# Designing a minibinder for an Alicyclobacillus sporulation protein

The target is a YabP/YqfC family sporulation protein from Alicyclobacillus.

Target sequence: MPGWKSRLKQSATEMLKLPPDALLDVSRVTCVDGKNVVVENARRLLKVESEEVTLDLGDHILALHGHDFEIILVTDREVHVKGQVARLEYMAHGRDVP

Starting binder sequence: SRRRRRILSARARFRDGDQEFEVEIERDRRTGRYRLRIEVKRGDPAISLALLLRIYRAARRVLAALQ

The two are predicted to dock like this:
Amino acid sequence: MPGWKSRLKQSATEMLKLPPDALLDVSRVTCVDGKNVVVENARRLLKVESEEVTLDLGDHILALHGHDFEIILVTDREVHVKGQVARLEYMAHGRDVP
Amino acid sequence: SRRRRRILSARARFRDGDQEFEVEIERDRRTGRYRLRIEVKRGDPAISLALLLRIYRAARRVLAALQ
């Protein structure tokens, strides 16, 4: 007798064990020890200076303020920034707002 | 030997359309890691991720040619 296939029927919730950001094209920002920032799924680099790095994430703009910022790795999905992070902020990004 | 330079560096200028970049790249020979600084000298200061990746790769090639 075949087992209960619909009873093996783990609900649809078990099919969605992946983190939400793995299913959505969202950005992710990871700051390690205030010195390493990994930015996933950024769209554009808007500014890179020793005291400020600004990235367009789509719906938000990410601004890093601090010192000694350098880009240490770039892939098709990630930008890695090393430096001393004093402040990290998300700002709204409106295409039609000045 | 310990007398060899540990940090290799190069500076290069790149153009893409109306944008021009000055790029400084370093490689730590001991760790193999890179560090990149970019200044947009002309044109739109915004750099798409695709362009940034192209610049990064090109800068690494320039640095490799000096070894």

Every structure and binding effect described here is predicted by computation rather than measured.

## The helix and the loop before it

Is complex formation with the target favoured or disfavoured by L52->D?

Prediction: Strongly disfavoured. In the binder's helix, L52 nestles among target L45, I71, V74 and V79. With aspartate, the binder cannot be placed reliably, probably because burying a charge among these hydrophobic side chains is costly. The starting design remains the parent sequence.

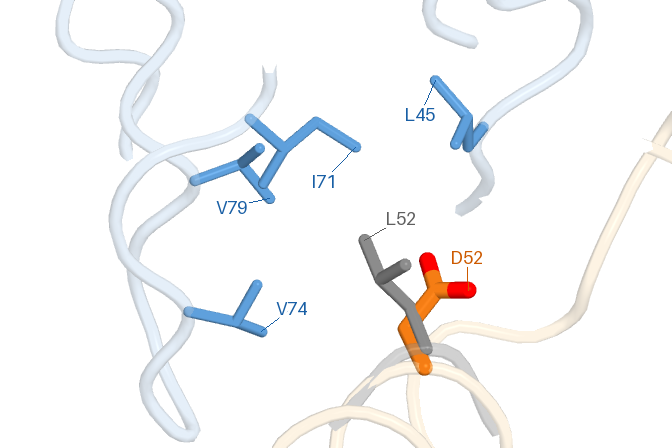
L52->D overlaid on the parent's pose near target L45, I71, V74 and V79, with the old side chain gray, the new one orange and target residues blue. Here and below, any dashes link polar atoms that lie close in one sampled model; the text goes by what most predictions agree on, which may be fewer bonds.

Does A46->V bring about stronger binding than that of the parent sequence?

Prediction: No, binding weakens. The binder's loop residue A46 lies against target R44 and L46, whereas the valine design has no dependable binding position. A branched side chain may crowd this spot. Alanine stays.

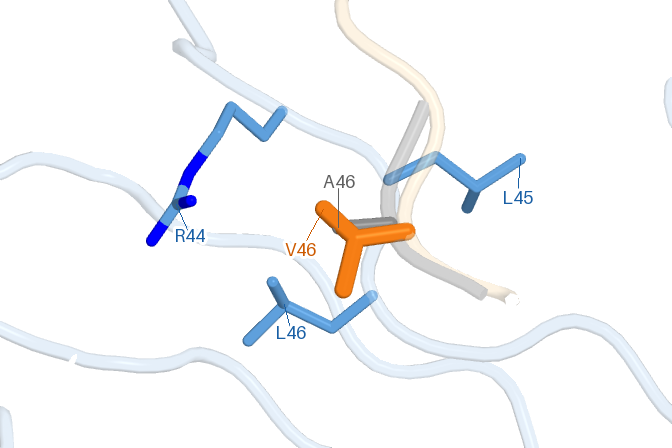
A46->V with target R44, L45 and L46.

## The strands and the helix beside them

Which direction does affinity for the target move with R33->E?

Prediction: Upward. On the binder's third strand, R33 makes no lasting target contact, but glutamate forms a salt bridge with target K82. This pairing plausibly outweighs two side effects: binder E26 now sits near the like-charged target E70, and binder A46 loses touch with target L46. This design becomes the parent sequence.

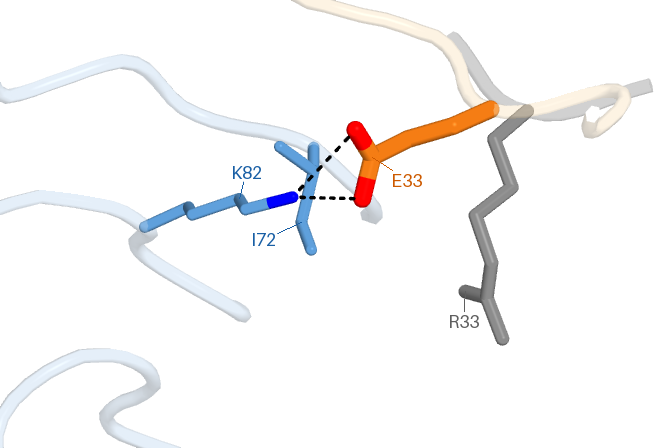
R33->E with target I72 and K82.

Does the F14->H design represent an improvement in binding to the target?

Prediction: No, a regression. Neither residue at this position on the binder's first strand makes steady target contact, so the interface does not explain the loss. The more polar histidine may support the binder's own fold less well. F14 is retained.

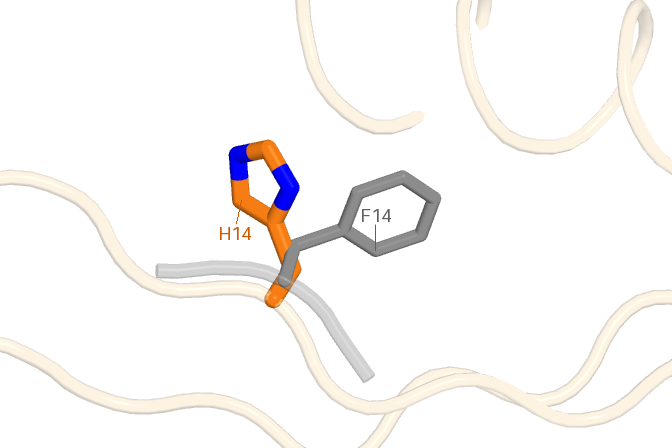
F14->H, with no target residue near enough to be drawn.

In which direction does R37->Y shift affinity for the target?

Prediction: Downward; affinity likely drops sharply. R37, on the binder's third strand, rests against target E70 and forms a salt bridge with it. Tyrosine cannot supply the positive charge, which may be why no convincing complex emerges. The change is discarded.

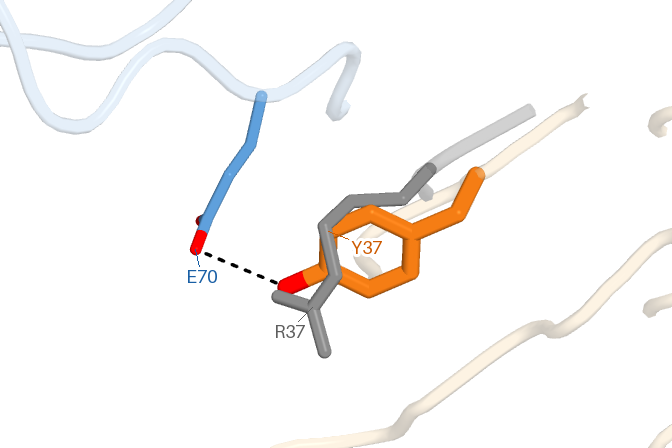
R37->Y with target E70.

Is complex formation favoured or disfavoured by E33->F?

Prediction: Strongly disfavoured. The binder gives up its salt bridge with target K82, and phenylalanine finds no stable contact in return. The position appears to reward charge pairing over hydrophobic bulk, so glutamate stays.

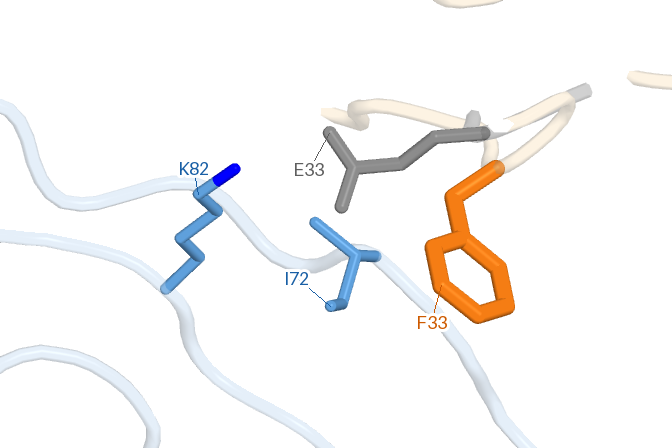
E33->F with target I72 and K82.

Does L49->R/L53->S bring about stronger binding than that of the parent sequence?

Prediction: No, binding weakens greatly. In the binder's helix, L49 makes a backbone hydrogen bond with target R43 and leans on R77, while L53 covers target V74, T75 and D76. The new design's placement is uncertain. Arginine might repel the target's arginines and serine offers little nonpolar surface, but their effects cannot be separated. Both leucines stay.

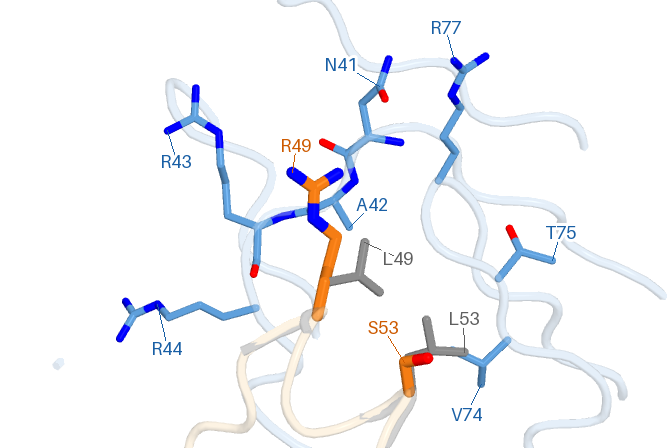
L49->R/L53->S overlaid on the parent's pose near target N41, A42, R43, R44, V74, T75 and R77.

Which direction does affinity move with L36->Y?

Prediction: Steeply downward. Binder L36 ties the third strand to target I71 through both a backbone hydrogen bond and side-chain contact. Tyrosine leaves the complex poorly defined, perhaps because its larger ring keeps the strands from pairing. The parent sequence stands.

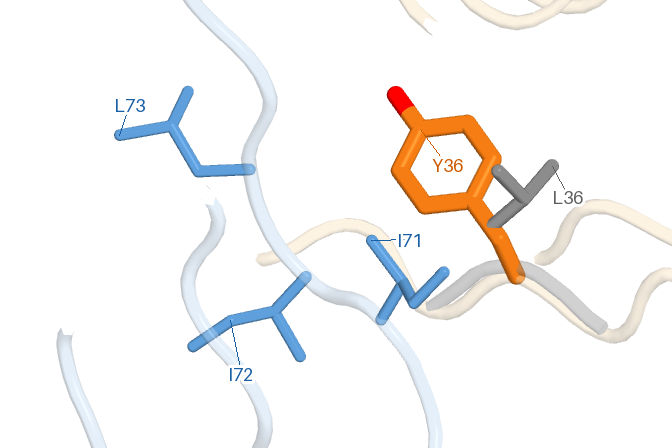
L36->Y overlaid on the parent's pose near target I71, I72 and L73.

Does the E33->D design represent an improvement in binding?

Prediction: No, a regression. Aspartate keeps the binder's negative charge, yet the salt bridge with target K82 disappears and nothing steady replaces it. Being one carbon shorter, it probably cannot reach the lysine. E33 is kept.

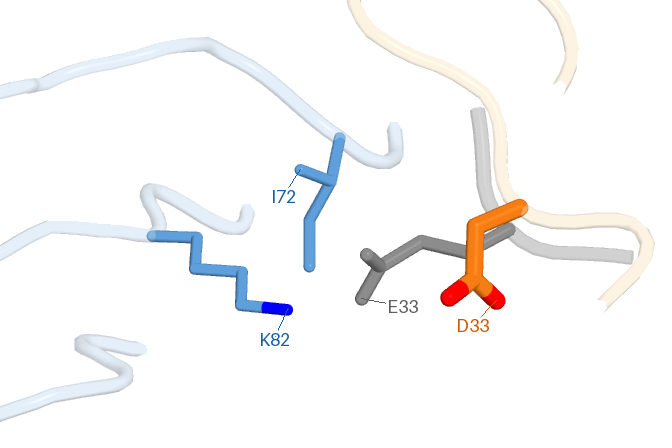
E33->D with target I72 and K82.

## The loop, the helix face and their neighbours

In which direction does P45->Y/I47->E shift affinity?

Prediction: Downward; affinity likely falls a long way. In the binder's loop, P45 only grazes target L45 and L46, while I47 holds target L45 through a backbone hydrogen bond and hydrophobic contact. The altered binder has no clear docking position. A charge beside that leucine, the loss of proline's rigidity, or both could be responsible. Neither change is adopted.

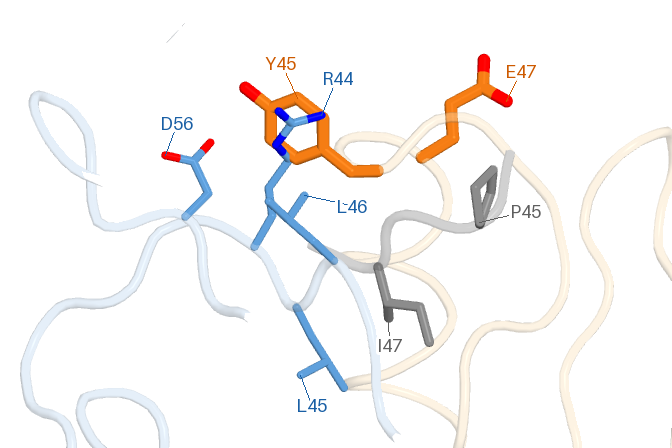
P45->Y/I47->E overlaid on the parent's pose near target R44, L45, L46 and D56.

Is complex formation favoured or disfavoured by L53->R?

Prediction: Strongly disfavoured. Arginine in the binder's helix still touches target V74 and D76 and adds a salt bridge with D76, but loses leucine's contact with T75. Binder L49 also loses target R77, while binder Y56 gains contact with target I72. An exposed salt bridge seems a poor trade for the fit of the leucines, so L53 stays.

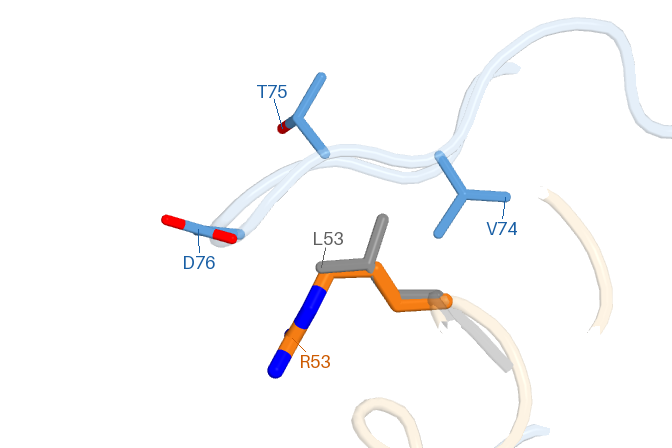
L53->R with target V74, T75 and D76.

Does E33->Q/I47->L bring about stronger binding than that of the parent sequence?

Prediction: No, binding weakens. Glutamine rests against target I72 but lacks the salt bridge with K82. Leucine preserves isoleucine's backbone bond and side-chain contact with target L45, and binder A46 regains target L46. The missing charge is the likelier cause, consistent with the other designs at position 33, although I47->L is not tested alone. Both changes are dropped.

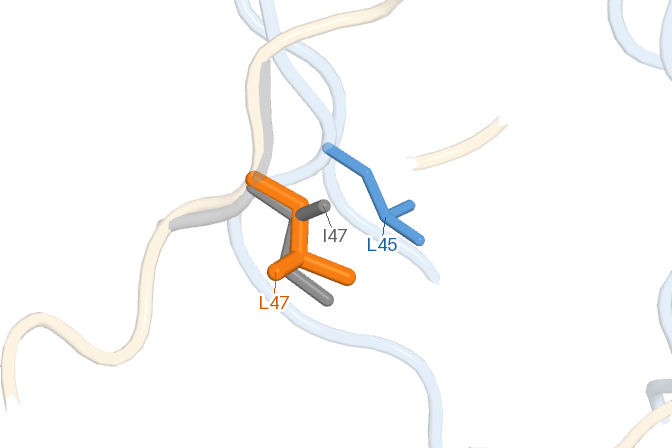
I47->L with target L45.

Which direction does affinity move with P45->L/L52->N?

Prediction: Far downward. Binder P45 only brushes target L45 and L46, whereas L52 fills the patch formed by target L45, I71, V74 and V79. No trustworthy arrangement is found for this design. Asparagine, like aspartate earlier, puts a polar group on a greasy surface, though the loop change may also contribute. The parent sequence is unchanged.

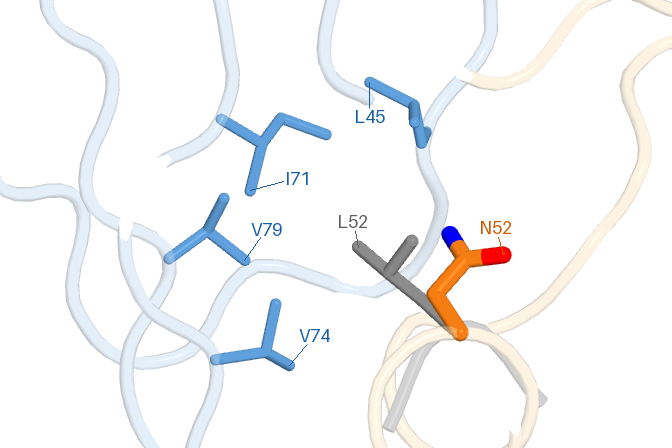
L52->N overlaid on the parent's pose near target L45, I71, V74 and V79.

Does the I38->W/A46->Y design represent an improvement in binding?

Prediction: No, a large regression. I38 on the binder's third strand has slight contact with target V48, and loop residue A46 sits against target R44. With two large rings added, the binder's position becomes uncertain. Crowding is a reasonable guess, but either change could cause it. Neither is kept.

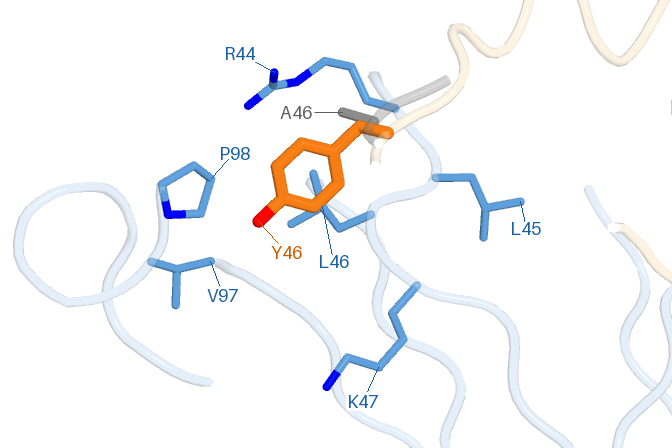
A46->Y overlaid on the parent's pose near target R44, L45, L46, K47, V97 and P98.

In which direction does I47->W shift affinity?

Prediction: Downward; affinity likely drops steeply. Binder I47 meets target L45 with both backbone and side chain, and the tryptophan design yields no well-defined complex. Since tryptophan is also hydrophobic, size or shape is the probable obstacle. I47 remains.

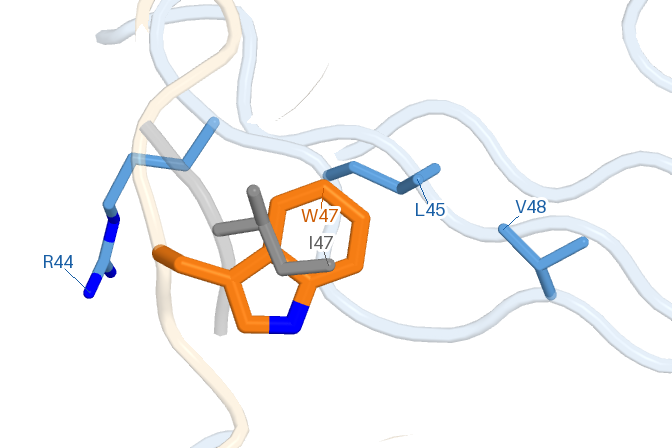
I47->W overlaid on the parent's pose near target R44, L45 and V48.

Is complex formation favoured or disfavoured by A46->G/Y56->E?

Prediction: Strongly disfavoured. Binder A46 touches target R44, while Y56 in the helix lies over target L73 and V74 and, in the current parent sequence, hydrogen-bonds to the backbone of target I72. The new design cannot be positioned with confidence. Glycine may loosen the loop, and glutamate swaps a ring for a charge beside hydrophobic residues; their shares of the loss are unknown. Both are rejected.

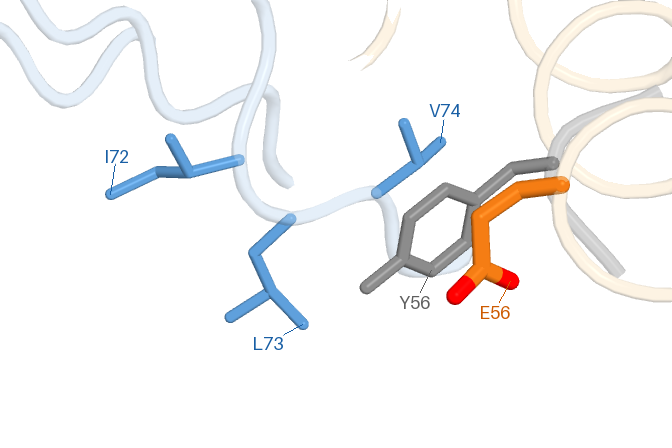
Y56->E overlaid on the parent's pose near target I72, L73 and V74.

## The strand edge and its surroundings

Does Y34->F/L36->Y bring about stronger binding than that of the parent sequence?

Prediction: No, binding is much weaker. On the binder's third strand, Y34 skims target I71 and I72, and L36 pairs with I71. The complex is again ill defined. L36->Y alone already causes a large predicted loss, and removing the hydroxyl at position 34 does not rescue it. The parent sequence stands.

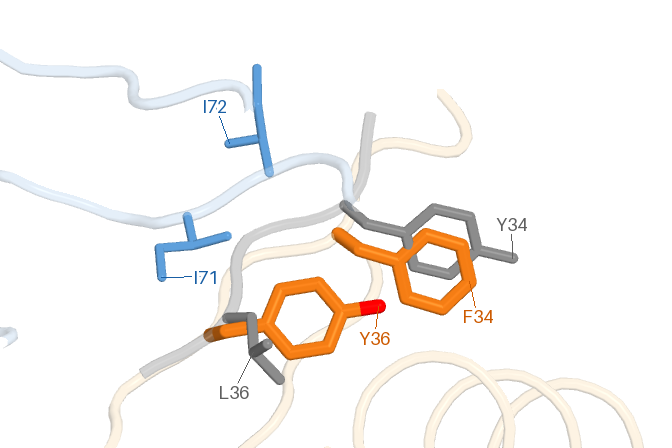
Y34->F/L36->Y with target I71 and I72.

Which direction does affinity move with A12->F/S48->P?

Prediction: Upward. Position 12 on the binder's first strand has no steady target contact before or after, and loop position 48 only grazes target R43 and R44 as either serine or proline. The contacts therefore do not explain the gain. Phenylalanine might fill out the binder's core, and proline might stiffen the entry to the helix, but neither is tested alone. Both are carried into the new parent sequence.

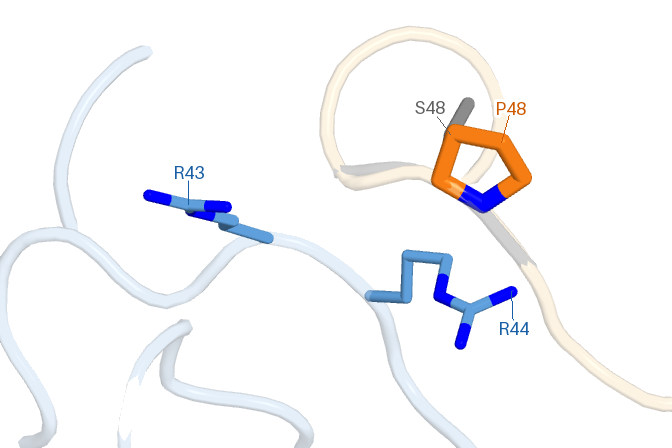
S48->P with target R43 and R44.

Does the R35->N/Y56->M design represent an improvement in binding?

Prediction: No, a severe regression. Strand residue R35 of the binder lies against target E70 in a salt bridge, despite the nearby positive charge of target K82. Binder Y56 bonds to the backbone of target I72 and covers L73 and V74. The replacements lack the charge and the hydroxyl-bearing ring, respectively, and no reliable complex results. Either loss could matter, and neither change is kept.

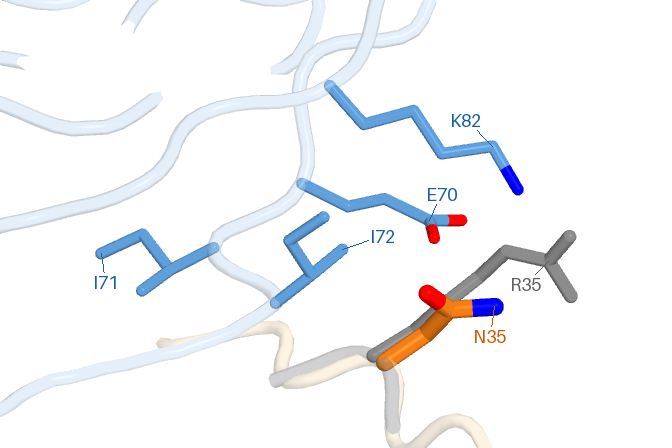
R35->N with target E70, I71, I72 and K82.

## What the target wants from a binder

The best design carries A12->F/R33->E/S48->P. It is predicted to bind far better than the starting design, with a confidently modelled interface.

Final binder sequence: SRRRRRILSARFRFRDGDQEFEVEIERDRRTGEYRLRIEVKRGDPAIPLALLLRIYRAARRVLAALQ

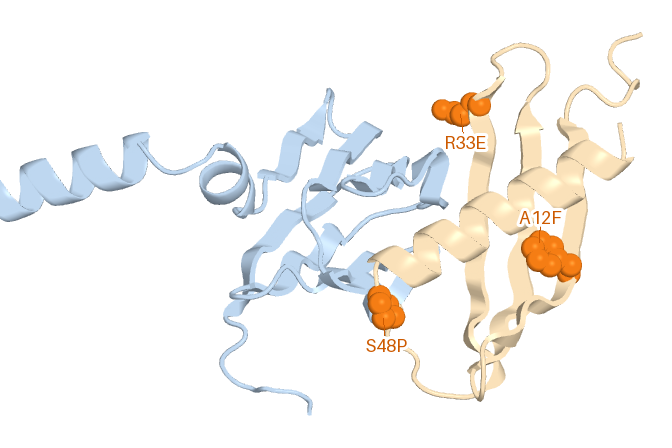
The whole final complex, with the target pale blue, the binder pale orange and side chains that differ from the start as orange spheres.

The predictions favour a binder held by backbone hydrogen bonds from its L36, I47 and L49 to target I71, L45 and R43, with medium-sized aliphatic side chains at those positions. In the helix, they favour L52 on the hydrophobic patch around target L45, V74 and V79, L53 across target V74 to D76, and Y56 over target L73 and V74 with its bond to I72. The evidence for L49 and Y56 comes only from paired changes.

Along the binder's third strand, the predictions favour complementary charges: arginine at 37, and probably at 35, facing target E70, and at 33 a glutamate long enough to reach target K82. Elsewhere they favour a small alanine at binder position 46, phenylalanine at 14, and F12 together with P48.

The changes to avoid, on these predictions, are polar or charged residues at binder positions 52 and 53, large rings at 36 and 47, added bulk at 46, and loss of the salt bridges to target E70 and K82.